# Substitutions in a minibinder against 3-dehydroquinate dehydratase

The binder covers a mostly helical surface of bacterial 3-dehydroquinate dehydratase, where aromatic and aliphatic side chains lie among polar and acidic ones, bordered by a short stretch of loop. It is a 75-residue minibinder that lays two helices across this patch.

Target sequence: MKVMIINGPNMNMLGDREHSIYGSMKYQDLIYALHNYAKGYGISLHCVQSNSEGKLVDYIQECFYKKYDGLIINPAAYSHTSIAILDALTILTCLKIEVHISNIQQREGFRNQSLTSLAADHMIMGHGVNGYFEALDFLYLKLQKK

Starting binder: MTETEIIIAELKKLRKFVDKEFNKLFKVKRKEIIKKDRKGEHDEELLDARLDALMDHSMIMRIINNRIDELKAQQ

All structures and binding changes here come from computational prediction, not measurement. Each trial makes a substitution in the parent, meaning the best design so far.

## Trial 1. R30Y

What happens when tyrosine replaces Arg30 in the binder's first helix?

Result: Predicted binding is far weaker, so Arg30 stays. The arginine lies against the target's Tyr37, Gly40 and Tyr41, whereas the variant cannot be placed reliably. A rigid ring may be unable to follow this surface as a long, flexible chain does.

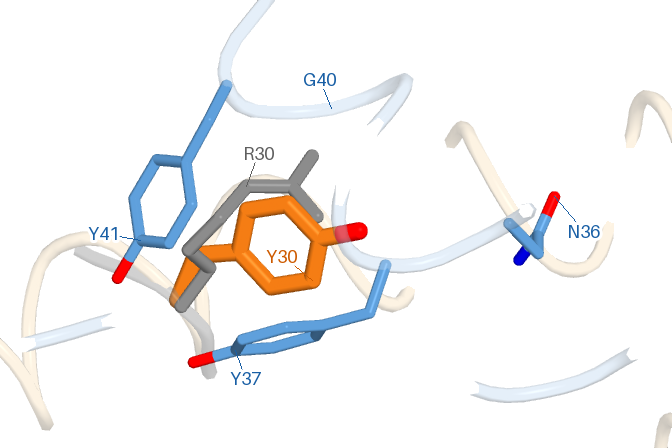
R30Y, with the old side chain in gray, the new one in orange, and target residues Asn36, Tyr37, Gly40 and Tyr41 in blue. These views use one predicted model apiece and draw its polar contacts as dashes; only those that persist from model to model count as bonds in the text.

## Trial 2. D48A

How does the binder fare with alanine in place of Asp48, in its second helix?

Result: It is a much poorer predicted binder, and the parent stands. Asp48 hydrogen-bonds to the target's Asn130. Alanine's methyl group cannot, which may be why the variant has no well-defined position on the target.

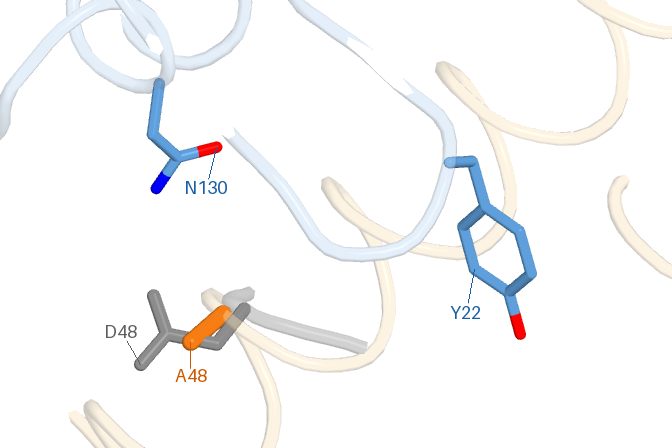
D48A beside target residues Tyr22 and Asn130.

## Trial 3. H42Y

What follows from changing His42, in the loop between the binder's helices, to tyrosine?

Result: Predicted binding weakens sharply, and histidine is kept. His42 only grazes the target's His127 and Glu134, yet the variant yields no trustworthy complex. Such light contacts do not explain so large a loss.

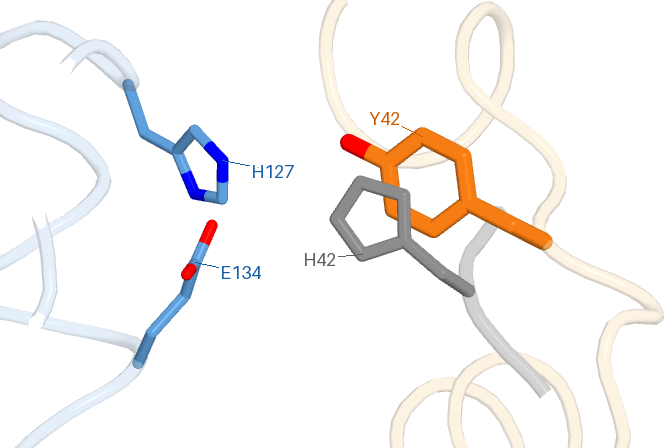
H42Y near the target's His127 and Glu134.

## Trial 4. R62E

What does reversing the charge of the binder's second-helix Arg62, with glutamate, do?

Result: The variant is a far poorer predicted binder and is set aside. Arg62 rests on the target's Gln28 and Asp29 and forms a salt bridge with the latter. Glutamate would turn that attraction into repulsion, which this parent apparently cannot absorb, as the variant's placement becomes uncertain.

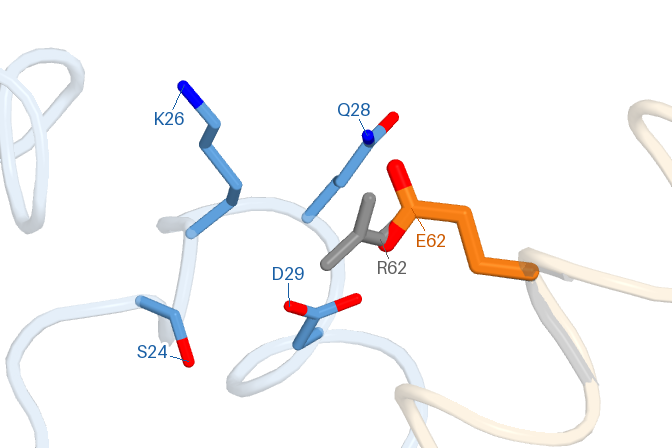
R62E, laid onto the parent's pose, with target residues Ser24, Lys26, Gln28 and Asp29.

## Trial 5. R50F

How does phenylalanine compare with Arg50 in the binder's second helix?

Result: Predicted binding is much weaker, so Arg50 remains. It lies against the target's Tyr37 and Phe133, hydrogen-bonds to Tyr37 and forms a salt bridge with Asp137. Phenylalanine could pack among rings but offers neither polar interaction, a likely reason that no dependable binding arrangement emerges.

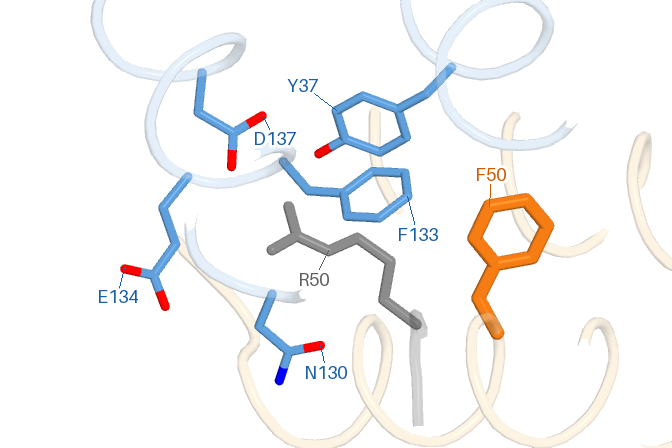
R50F among target residues Tyr37, Asn130, Phe133, Glu134 and Asp137.

## Trial 6. D37M

What is the effect of exchanging the binder's first-helix Asp37 for methionine?

Result: Predicted binding is stronger, and D37M joins the parent. Asp37 touches the target's Leu141 but sits close to the similarly charged Asp137. Methionine packs against both, so the gain probably comes from replacing repulsion with an uncharged, adaptable side chain.

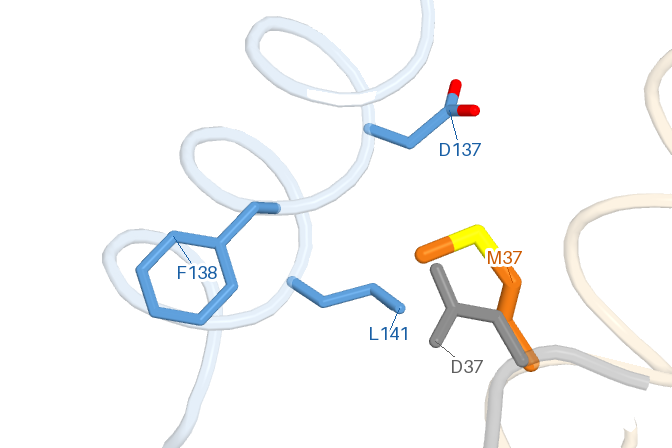
D37M with the target's Asp137, Phe138 and Leu141.

## Trial 7. N23L

What happens when Asn23, in the binder's first helix, becomes leucine?

Result: Predicted binding is about the same, and Asn23 stays. Its hydrogen bond to the target's Asn36 disappears, and leucine finds no lasting partner. Elsewhere, binder Arg30 gains a hydrogen bond to the backbone of target Gly40, while binder Met55 leaves target Asp29 and Leu30. Shifts like these may offset one another.

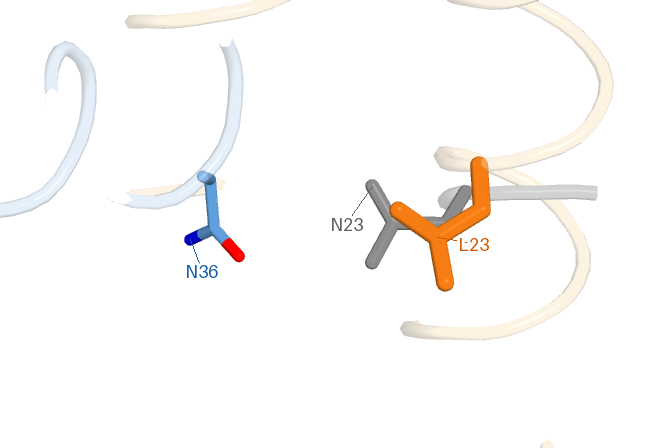
N23L beside target residue Asn36.

## Trial 8. S58A

What comes of removing the hydroxyl from the binder's second-helix Ser58, leaving alanine?

Result: The variant is a better predicted binder and becomes the parent. Serine hydrogen-bonds to the backbone of the target's Asp29. Alanine gives up that bond but still sits against target Asp29 and Tyr32. Its greater preference for helices, and easier burial, may outweigh the loss.

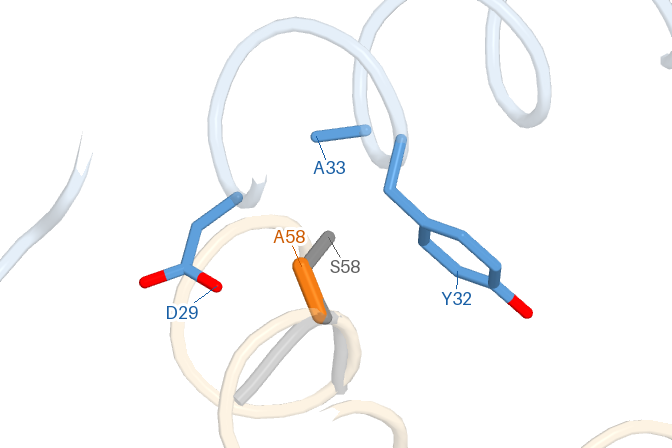
S58A with target residues Asp29, Tyr32 and Ala33.

## Trial 9. R62E

With D37M and S58A in place, how does the binder respond to glutamate at Arg62?

Result: Predicted binding hardly changes, and the parent keeps arginine. Packing against the target's Lys26, Gln28 and Asp29 is lost, and like charges replace the Asp29 salt bridge. The same substitution is very costly in trial 4, so this parent seems more tolerant. New contacts, including those of binder Ile33 and Ile34 with target Asp137, may compensate.

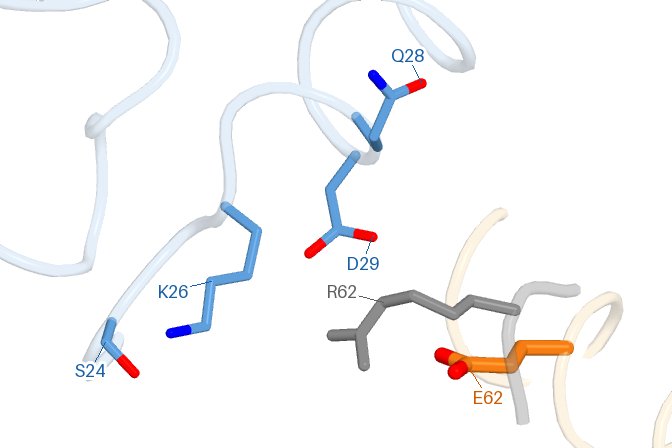
R62E near the target's Ser24, Lys26, Gln28 and Asp29.

## Trial 10. L54W

What does tryptophan do in place of Leu54, in the binder's second helix?

Result: Predicted binding stays level, so Leu54 is retained. Leucine touches the target's Tyr37 and Phe133, while the larger ring meets Asn36 and Tyr37. Binder Met37 gains contact with target Phe138, but binder Asp19 and Asn23 lose their hydrogen bonds to the target. The added bulk appears simply to redistribute contacts.

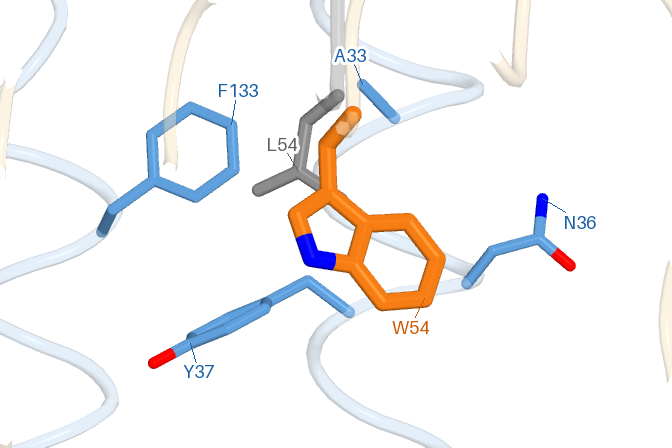
L54W among target residues Ala33, Asn36, Tyr37 and Phe133.

## Trial 11. I33L

How does swapping the binder's first-helix Ile33 for its isomer leucine turn out?

Result: There is little change in predicted binding, and the parent stands. Either side chain just brushes the target's Tyr37 and Asp137, so the position of the branch probably matters little. Binder Leu47 and Leu51 lose contact with target Glu134 and Tyr22, respectively, at no evident cost.

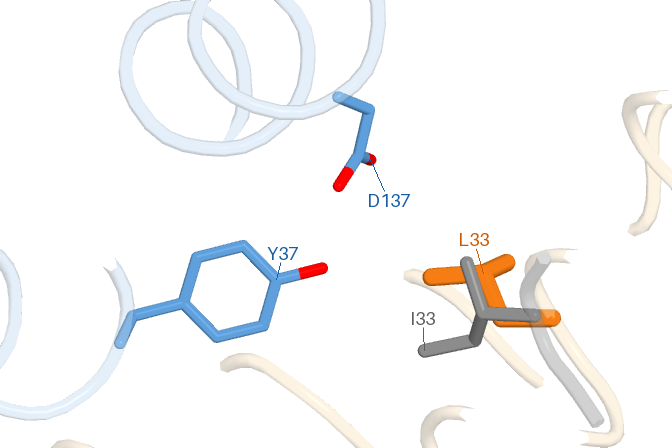
I33L beside the target's Tyr37 and Asp137.

## Trial 12. I34V

What happens when Ile34, in the binder's first helix, is shortened to valine?

Result: The variant is a comparable predicted binder and is not carried forward. Valine keeps isoleucine's contacts with the target's Tyr41 and Tyr140 but no longer reaches Leu141, suggesting that the extra reach adds little.

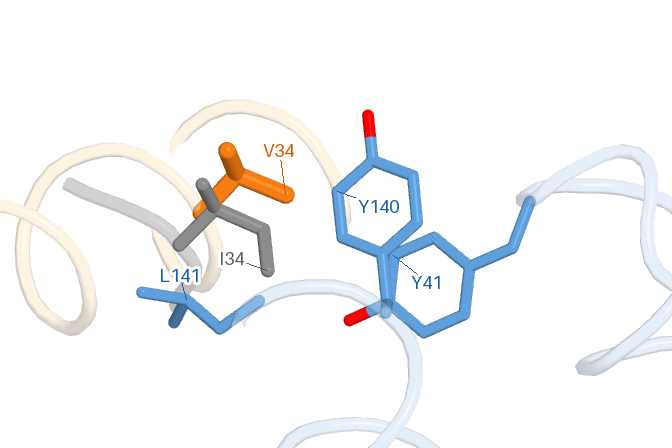
I34V with target residues Tyr41, Tyr140 and Leu141.

## Trial 13. R62G

What follows when glycine takes the place of the binder's Arg62?

Result: Predicted binding is weaker, and Arg62 stays. Glycine retains none of the contacts with the target's Lys26, Gln28 and Asp29, and binder Met59 also parts from Asp29. Since this same parent tolerates glutamate, the missing salt bridge is unlikely to be the whole cause. Glycine may also loosen the second helix.

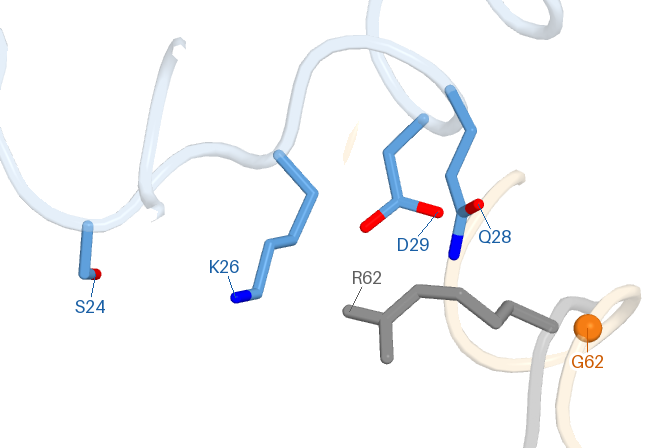
R62G near target residues Ser24, Lys26, Gln28 and Asp29.

## Trial 14. L51G

What follows when glycine takes the place of Leu51, in the binder's second helix?

Result: Predicted binding is stronger, and L51G enters the parent. Leucine contacts the target's Tyr22, Val129, Asn130 and Phe133, whereas glycine only skims Asn130 and Phe133. However, binder Met55 now reaches target Val129 and Phe133, and binder Arg62 hydrogen-bonds to the backbone of target Ser24. Removing bulk may let the helix settle into a better fit.

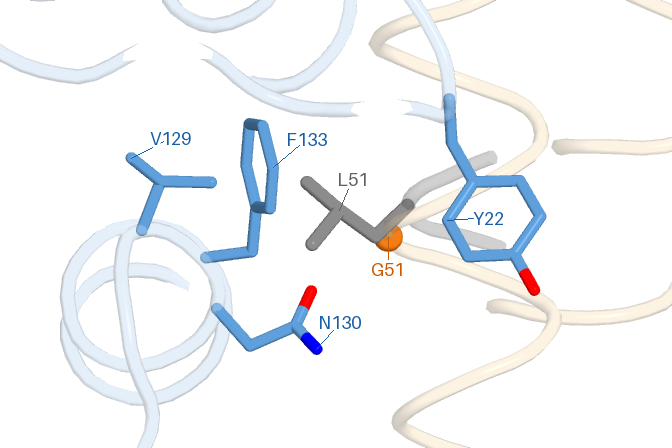
L51G with the target's Tyr22, Val129, Asn130 and Phe133.

## Trial 15. F26A

How does the binder fare when its first-helix Phe26 becomes alanine?

Result: Predicted binding is essentially unchanged, and Phe26 is kept. In this parent the ring makes only glancing contact with the target's Asn36, so there is probably little to lose. Alanine has no consistent partner, while binder Arg38 gains a hydrogen bond to target Gln144.

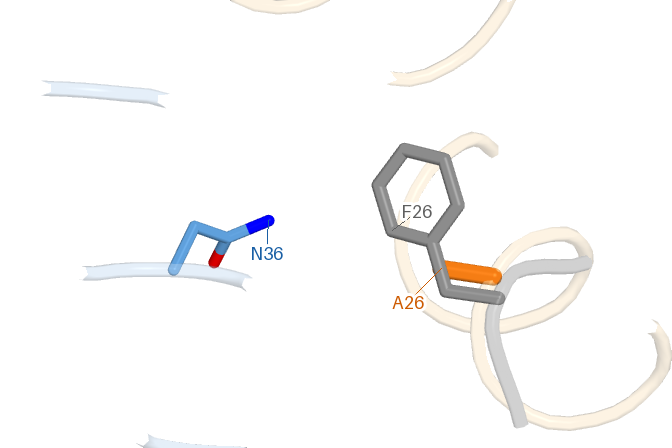
F26A beside target residue Asn36.

## Trial 16. I34V

Now that the parent carries L51G, what does valine do in place of the binder's Ile34?

Result: Predicted binding again holds steady, and Ile34 remains. Valine loses the target's Asp137 and Leu141 but stays against Tyr41 and Tyr140, and binder Arg38 hydrogen-bonds to target Gln144. In both parents, a smaller hydrophobic group against the tyrosines seems sufficient.

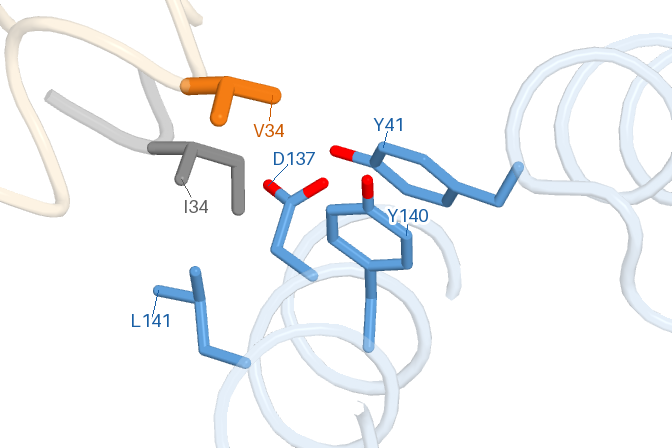
I34V among target residues Tyr41, Asp137, Tyr140 and Leu141.

## Trial 17. L54S

What is the effect of a small, polar serine at the binder's Leu54?

Result: The variant is a similar predicted binder, so the parent stands. Serine keeps contact with the target's Phe133 but not Tyr37, while binder Ala58 gains contact with target Ala33. Together with the tryptophan trial, this suggests a position with loose size requirements.

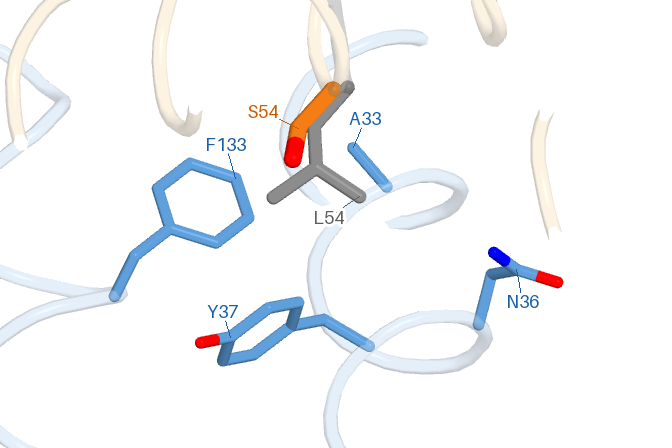
L54S with the target's Ala33, Asn36, Tyr37 and Phe133.

## Trial 18. R62K

How does lysine compare with the binder's Arg62?

Result: Predicted binding is much the same, and arginine is retained. Lysine, also long and positive, preserves the packing and salt bridge with the target's Asp29. It loses the contacts with target Ser24, Lys26 and Gln28, which therefore appear dispensable here.

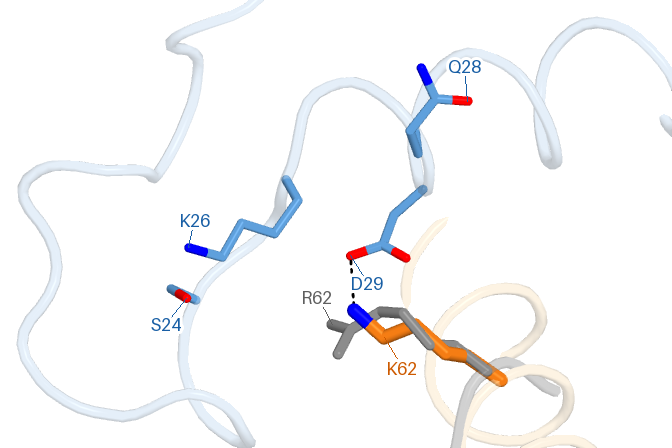
R62K near target residues Ser24, Lys26, Gln28 and Asp29.

## Trial 19. M55E

What happens when glutamate replaces Met55 in the binder's second helix?

Result: Predicted binding barely moves, and Met55 stays. Methionine touches the target's Met25, Asp29, Leu30, Val129 and Phe133, while glutamate keeps only Met25. Binder Arg62 also loses its bond to target Ser24. The contacts do not explain this tolerance, which cautions against crediting Met55 for the gain from L51G.

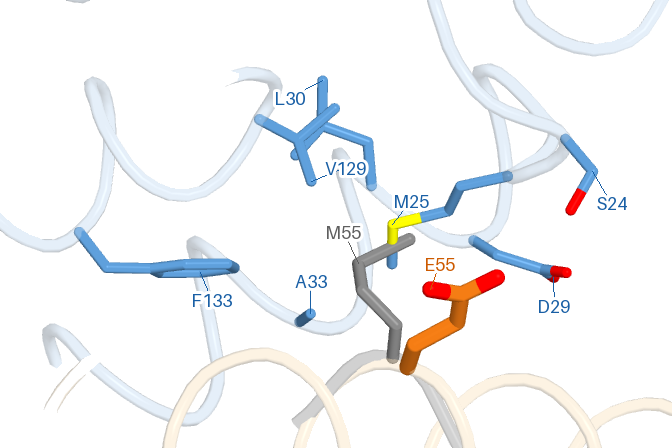
M55E among target residues including Met25, Asp29, Leu30, Val129 and Phe133.

## The best design and what the target wants

The best design carries D37M, S58A and L51G, and is a far better predicted binder than the start.

Final binder: MTETEIIIAELKKLRKFVDKEFNKLFKVKRKEIIKKMRKGEHDEELLDARGDALMDHAMIMRIINNRIDELKAQQ

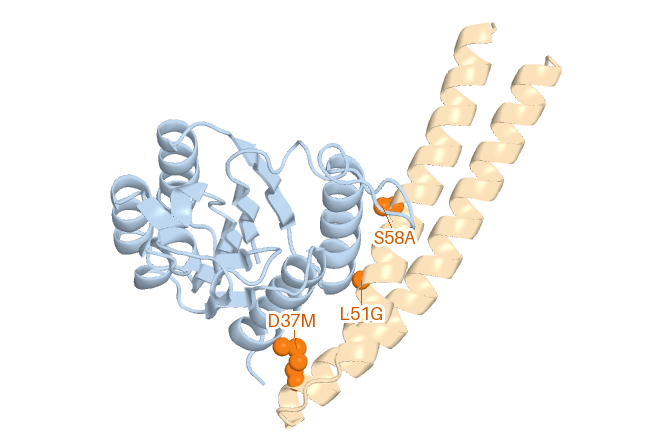
The final complex, with the target in pale blue, the binder in pale orange, and side chains that differ from the start as orange spheres.

On the binder's first helix, the predictions favor arginine at position 30, along the target's Tyr37, Gly40 and Tyr41. They also favor an uncharged methionine at 37, against target Asp137, Phe138 and Leu141. Either isoleucine or valine serves at 34.

On the second helix, they favor aspartate at 48 for the target's Asn130, and arginine at 50 for its Tyr37, Phe133 and Asp137. Small residues are preferred at 51 and 58, glycine and alanine respectively, even though the residues they replace make more direct contact. Arginine or lysine suits position 62, opposite target Asp29. Binder positions 54 and 55 lie in the interface but accept quite different side chains.

The predictions argue against an acid at binder position 37, against the aromatic replacements tried at 30, 42 and 50, and against alanine at 48, all judged in the starting design. At 62 they disfavor glycine, and glutamate is a risk whose cost depends on the rest of the binder.